Side-chain replacements in a nanobody against a MarR family regulator

The target is a MarR family winged helix-turn-helix transcriptional regulator from Alkalicoccobacillus plakortidis.

Target sequence: MRNFNSDLSYMIQQINHSMEQMINERLESEGVSTSQARVLYHLYTTEGSNQREIQTSLSIKSSSLTKLIDILEKKQLVIRKESPNDSRVKLIFLTEKGKEKEKRLWQLREETETFLSQSLTPEQKDKLIEYLATIKGTLN

Starting nanobody, numbered sequentially along the chain: QVQLQESGGGLVQAGGSLRLSCAVSGITAGNISMYWYRQAPGKQRELVAIIARNGIIAYADSAKGRFTISRDNTKNTVYLQMDNLKPEDTAVYYCNAYYDGGSYWGQGTQVTVSS

Predicted structure:
């Protein structure tokens, strides 16, 4: 009988699935999904990004990002503006409403990180991050 | 604490120019996102121009080609150069800073464009 719990790929997939569901639940009061929040987190650090830059940062398809930005714009959390240097390039900015969510969204992210690491010592967490970074580097 | 002080507003004839200044204190100049907004009587406040933390610039359609946002890091000041002014540009102009999850506003400066 195979033990999938010793497989890195299986464990990473199971953790990601459960984590995403938990994060969506915590974000419910803010009216955004995990995917939508990932776009907002990018913009909180790098406002004025074009779509390609956001796609690269989040590792998602162009069509998926277009849908996310359309939803966020309809929610009045982001706006598109033309680049002064190239009118074909659209830059994504936060609205006032999008900016107002930043503190709460970072708080929710911090709470999630505390919850995920609650059964680990600081040393165990640091070592786990090191190992995960090594695996991530292999995939690039 | 972050504080913003606008200046440079006033009365100007249509076709004229004004340069607004926003002096920033309480934070090192340079890498914060700065905005100009305006609010005409009876209207909602509207975005005019953005200079993002990374230096990326964008304008509202009504400002494009006539207004220029810039930043002087040595003076900790953001500017809005407004050229070819029209009566519809009459408004109170506000600078706005976005830093560390907080949004900070100046008191505003009146711009009045007479025909």
């Amino acid at each position: 009988m195979r033990n999938f719990n010793s497989d890195l790929s299986y464990m990473i997939q199971q953790i990601n699935h459960s984590m995403e569901q938990m994060i969506n639940e915590r974000l419910e009061s803010e009216g955004v999904s995990t995917s939508q929040a990932r776009v907002l987190y990018h913009l909180y650090t790098t406002e004025g990004s074009n779509q390609r830059e956001i796609q690269t940062s989040l590792s998602i398809k162009s069509s998926s990002l277009t849908k996310l930005i359309d939803i966020l714009e309809k929610k009045q959390l982001v706006i598109r503006k033309e680049s002064p240097n190239d009118s074909r390039v659209k830059l994504i900015f936060l609205t006032e409403k999008g900016k107002e969510k930043e503190k709460r969204l970072w708080q929710l992210r911090e709470e999630t990180e505390t919850f995920l690491s609650q059964s680990l010592t600081p040393e165990q967490k640091d070592k786990l991050i090191e190992y995960l970074a090594t695996i991530k580097g292999t995939l690039n | 604490q972050v504080q913003l002080q606008e200046s440079g507003g006033g009365l100007v004839q249509a076709g004229g120019s004004l340069r607004l200044s926003c002096a920033v204190s309480g934070i090192t100049a340079g890498n914060i996102s700065m905005y100009w907004y305006r609010q005409a009587p009876g209207k909602q406040r509207e975005l005019v121009a953005i200079i993002a933390r990374n230096g990326i610039i964008a304008y509202a359609d009504s400002a494009k080609g006539r207004f220029t946002i810039s930043r002087d890091n040595t003076k900790n000041t953001v500017y809005l150069q407004m050229d070819n002014l029209k009566p519809e540009d009459t408004a109170v102009y506000y600078c706005n800073a976005y830093y560390d999850g907080g949004s900070y506003w100046g008191q505003g400066t009146q711009v009045t464009v007479s025909s």

Every structure and binding outcome described here is a computational prediction, not a measurement.

Variant 1. The replacement G101A, in the binder's CDR3, is predicted to stabilize the complex relative to the starting design, our first baseline. Glycine only grazes target E102 and K103, whereas alanine rests against both. The added methyl group probably fills a little empty space there. This variant becomes the baseline.

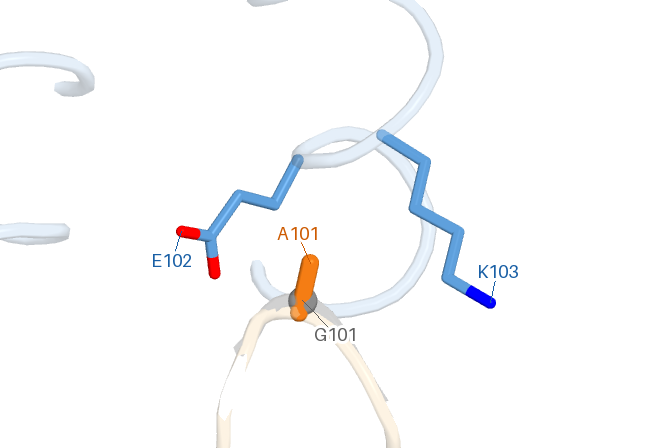
G101A beside target E102 and K103, with the old side chain in gray, the new one in orange and target residues in blue. In every panel, a dashed line is a polar contact in that particular model; the text follows the consensus of the predictions, so the two can differ.

Variant 2. With Y98F, also in CDR3, predicted binding is far weaker. The tyrosine lies against target K99 and E102, hydrogen bonding to E102 and to the K99 backbone. Phenylalanine keeps the ring but lacks the hydroxyl, and no reliable binding arrangement emerges. This suggests that the position needs polar contacts as well as packing.

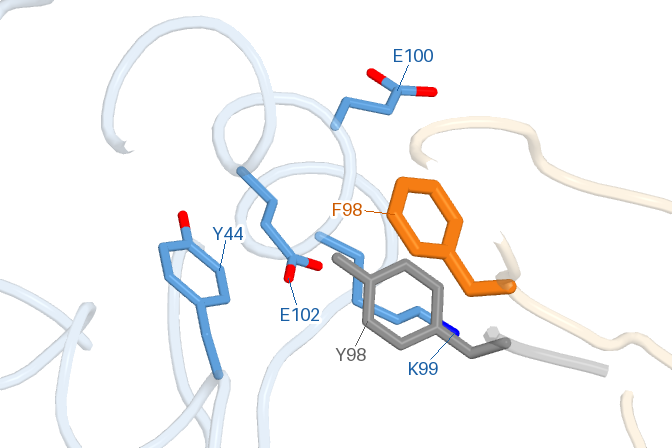
Y98F with target Y44, K99, E100 and E102.

Variant 3. Y98R, at the same position, scores far below the baseline. Arginine could in principle replace the tyrosine's hydrogen bond to target E102 with a salt bridge, but the modelled complex is too uncertain to show what it does. The baseline keeps Y98.

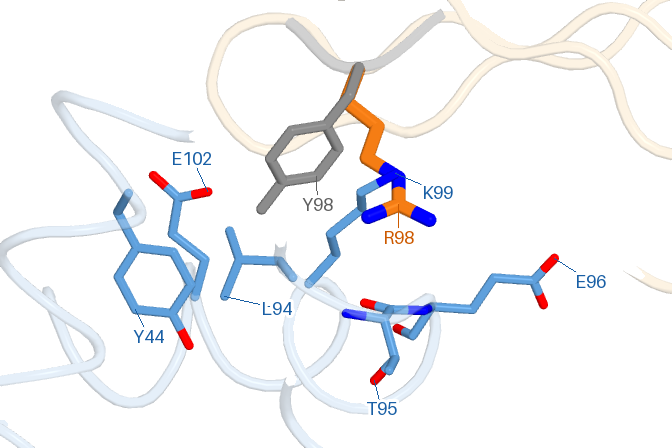
Y98R laid onto the baseline pose, near target Y44, L94, K99 and E102.

Variant 4. Y35D, in CDR1, is predicted to destabilize the complex. Binder Y35 hydrogen bonds to target E47 and K99 and also leans on K99. With aspartate, the binder's placement becomes uncertain. A short, acidic side chain may fail to reach these partners and be repelled by E47, and the replacement is dropped.

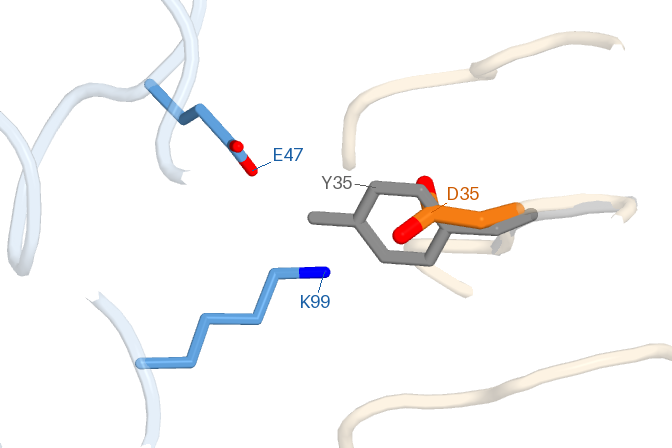
Y35D laid onto the baseline pose, with target E47 and K99.

Variant 5. The binder carrying I56R, in CDR2, is predicted to bind more tightly. Isoleucine simply sits against target G48. Arginine hydrogen bonds to the G48 backbone, forms a salt bridge with target E53 and lies along target L91, so both its charged tip and its hydrocarbon stem appear useful. Elsewhere, binder S33 gains a hydrogen bond to target E47, while binder R53 loses one to the backbone of target T45. The baseline now carries G101A and I56R.

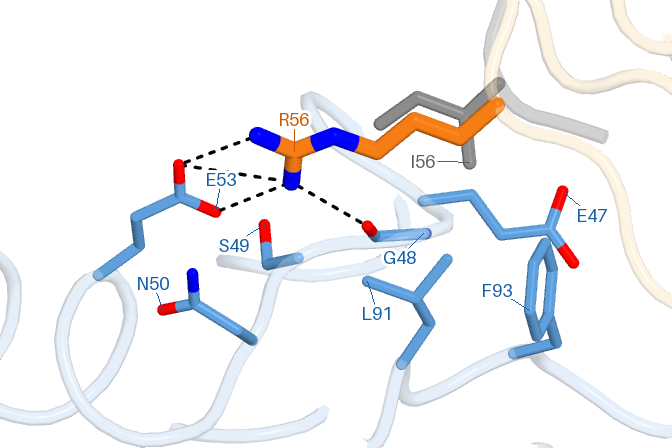
I56R among target G48, E53, L91 and F93.

Variant 6. S33L, in CDR1, scores below the baseline and is not kept. Serine's hydrogen bond to target E47 gives way to packing against that residue. Hydrogen bonds from binder N54 to the target E47 backbone and from binder Y35 to target K99 also disappear, while Y35 gains one to the target L94 backbone and binder N96 gains one to K99. A bulky nonpolar group seems to disturb this polar network.

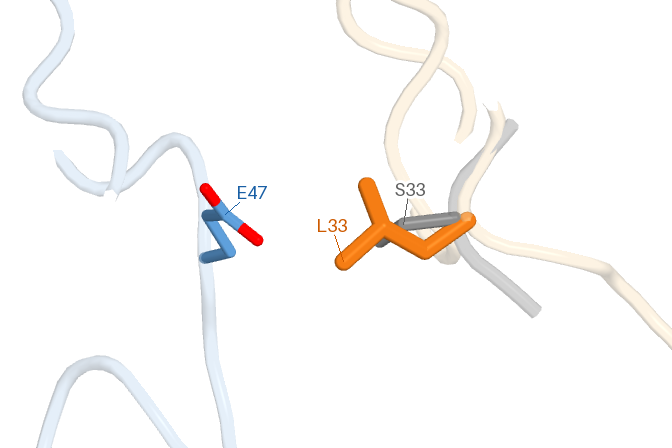
S33L next to target E47.

Variant 7. A101R, in CDR3, leaves predicted binding essentially unchanged. Arginine preserves alanine's packing with target E102 and K103, reaches target W106 and adds a salt bridge to E102. The cost of ordering and desolvating a long, charged side chain may offset these contacts. A101 stays in the baseline.

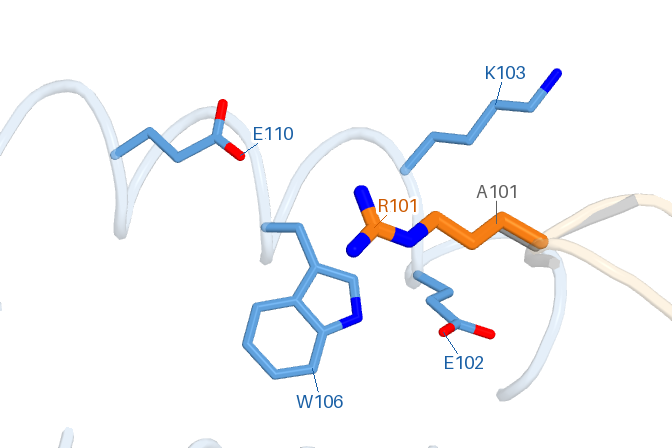
A101R with target E102, K103, W106 and E110.

Variant 8. Y98R, now on the baseline containing R56, scores about level with it and is not adopted. Arginine trades the tyrosine's hydrogen bonds for salt bridges to target E47 and E102 and a hydrogen bond to the target Y44 backbone, nestling among target Y44, L94 and K99. Binder Y35 now packs against E47 and loses its hydrogen bond to K99, which bonds to binder Y37 and N96 instead. Only I56R separates this sequence from variant 3, so a replacement's predicted effect can depend on another loop.

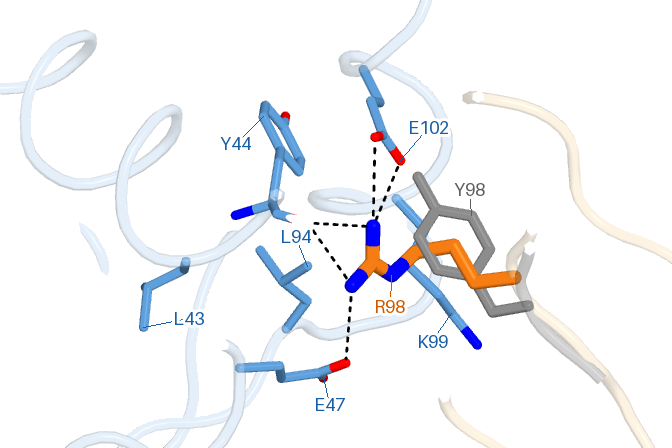
Y98R surrounded by target Y44, E47, L94, K99 and E102.

Variant 9. Y35F, in CDR1, is predicted to destabilize the complex greatly. Phenylalanine lacks the hydroxyl that bonds to target E47 and K99, and the binder finds no well-defined position. Since aspartate also fares poorly here, the likely requirement is a hydrogen-bonding group held out at the length of a ring. Y35 is retained.

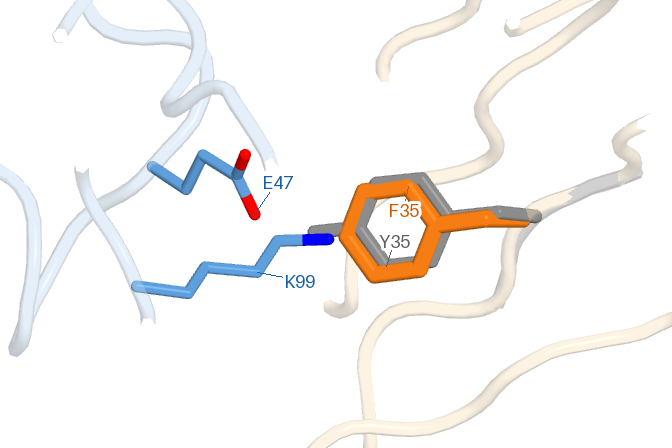
Y35F superimposed on the baseline pose, with target E47 and K99.

Variant 10. S33A, in CDR1, makes no appreciable difference to predicted binding, and the baseline stands. Alanine gives up the hydrogen bond to target E47 and hardly reaches that residue. The bond therefore looks dispensable, which points to nonpolar bulk as leucine's problem in variant 6.

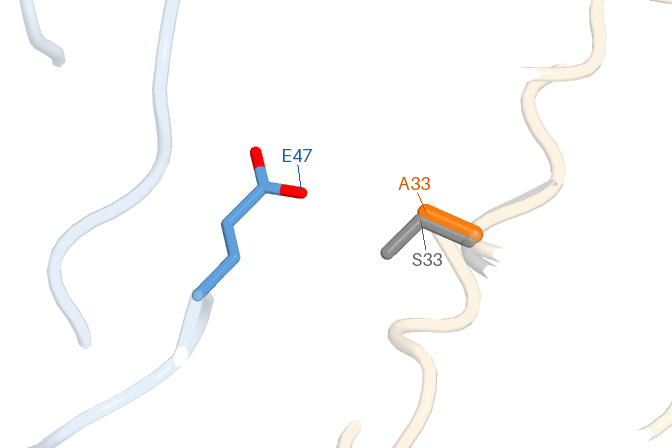
S33A next to target E47.

Variant 11. Combining N54L in CDR2 with Y98N and A101K in CDR3 makes predicted binding much weaker. In the baseline, binder N54 bonds to the target E47 backbone, Y98 bonds to target K99 and E102, and A101 rests on target E102 and K103. The variant gives no trustworthy picture of new contacts, and the loss cannot be assigned to any one replacement. None is carried forward.

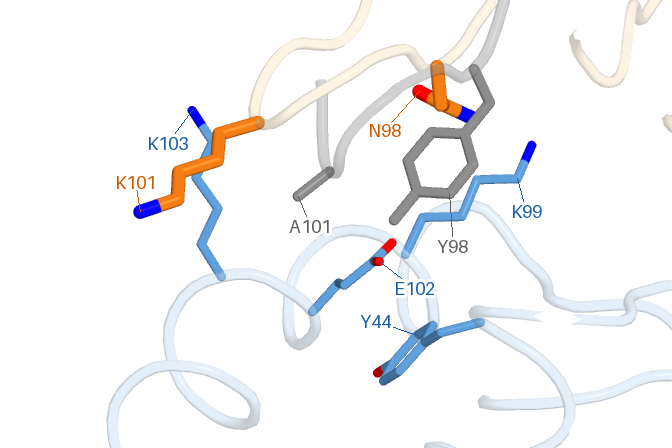
Y98N and A101K laid onto the baseline pose, with target Y44, K99, E102 and K103.

Variant 12. G30S and S33L in CDR1, together with A101R in CDR3, score far below the baseline, which is kept. Binder position 30 has no lasting target contact before or after. L33 rearranges the hydrogen bonds around target E47 and K99 as in variant 6, and R101 touches target E102, K103 and W106 without a salt bridge. Leucine plausibly contributes, but the contacts do not explain the larger drop.

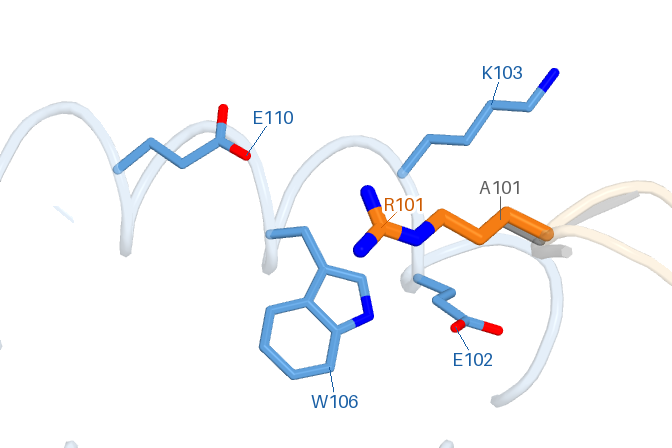
A101R near target E102, K103, W106 and E110.

Variant 13. With S33N, in CDR1, predicted binding is about the same, so serine stays. Asparagine maintains the hydrogen bond to target E47. It is not much smaller than leucine, which suggests that a larger side chain is acceptable here if it is polar.

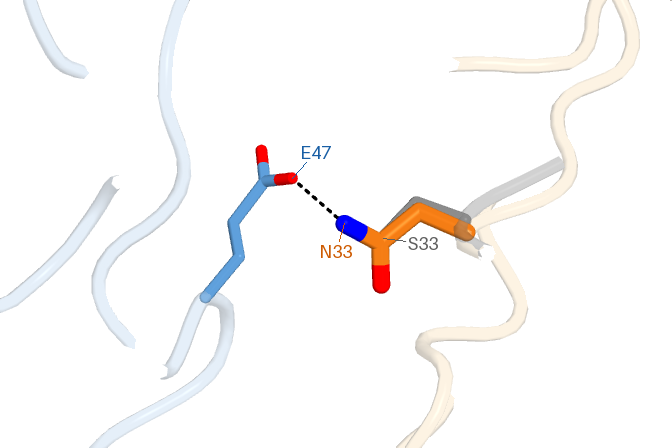
S33N next to target E47.

Variant 14. The CDR3 replacements Y98R, A101R and S103N are together predicted to stabilize the complex. R98 repeats its contacts from variant 8, including the salt bridges to target E47 and E102. R101 leaves target K103, lies against target E102 and W106, and pairs with target E110. Binder N103 hydrogen bonds to target E100, where serine had no consistent partner. Nearby, binder Y35 and A52 settle against E47 and binder Y37 bonds to target K99, while the hydrogen bonds from binder S33 to E47 and Y35 to K99 are lost. The loop appears to complement an acidic surface. Each arginine alone is neutral on this baseline and S103N is never tried alone, so the credit belongs to the set, which enters the baseline.

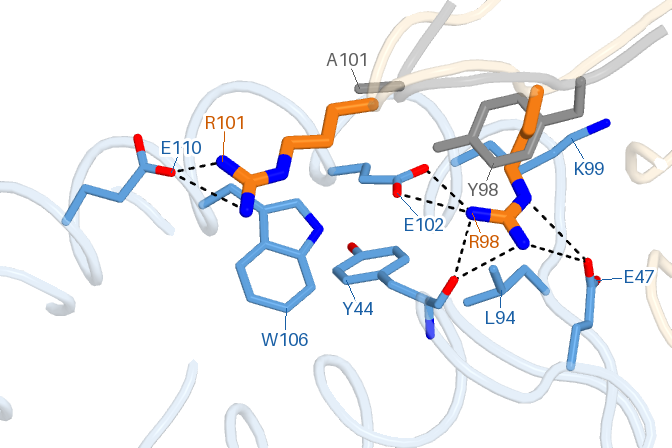
Y98R and A101R with target Y44, E47, K99, E102, W106 and E110.

Variant 15. With R56I and I57Y in CDR2 and R101E in CDR3, the nanobody is predicted to bind far more weakly. The replacements remove the arginines that pair with target E53 and E110 and enlarge the residue resting on target P84. Glutamate may also be repelled by target E102 and E110, but no dependable complex is modelled and the effects cannot be separated. The baseline is unchanged.

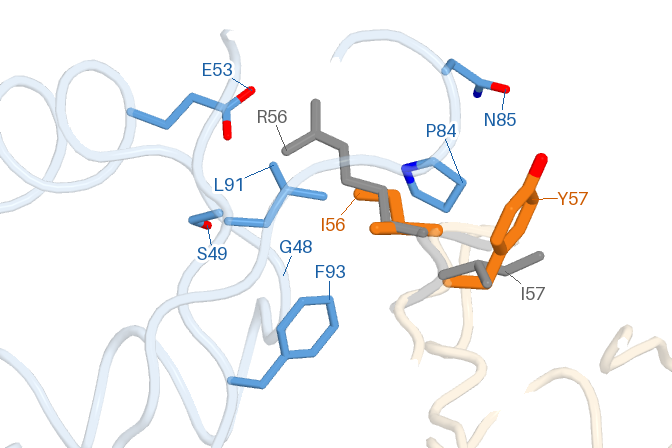
R56I and I57Y laid onto the baseline pose, with target G48, E53, P84 and L91.

The best design is variant 14, which differs from the start by I56R, Y98R, G101R and S103N. It scores far above the starting nanobody, and its interface is predicted with confidence.

Final sequence: QVQLQESGGGLVQAGGSLRLSCAVSGITAGNISMYWYRQAPGKQRELVAIIARNGRIAYADSAKGRFTISRDNTKNTVYLQMDNLKPEDTAVYYCNARYDRGNYWGQGTQVTVSS

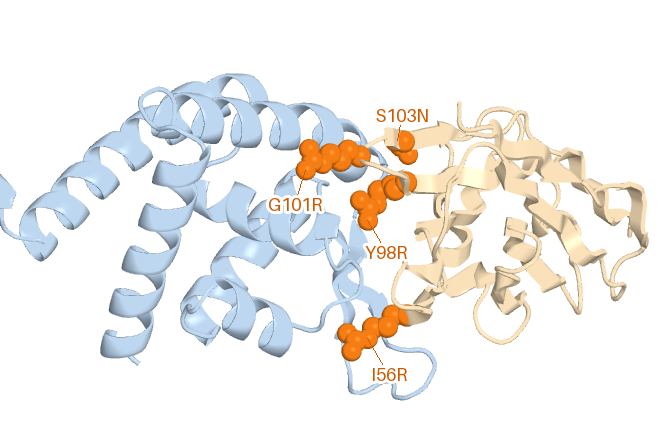
The whole final complex, with the target in pale blue, the binder in pale orange and side chains that differ from the start as orange spheres.

For this target, the predictions favor long, positively charged side chains that reach glutamates while packing along neighboring residues. Arginine at binder position 56 does this with target E53 and L91. Arginines at 98 and 101 engage target E47, E102 and E110, and are favored as a set with asparagine at 103. Binder position 35 is best left as tyrosine, against target E47 and K99, while position 33 accepts a small or polar residue.

Other contacts persist from start to finish without being tested individually. Binder I50, I57 and A58 provide nonpolar packing around target K81, P84 and F93, binder Y37, R45 and W105 surround target E96, and binder K64 pairs with target E82. The predictions disfavor leucine at binder position 33, aspartate or phenylalanine at 35, phenylalanine at 98 and, less certainly, a negative charge at 101.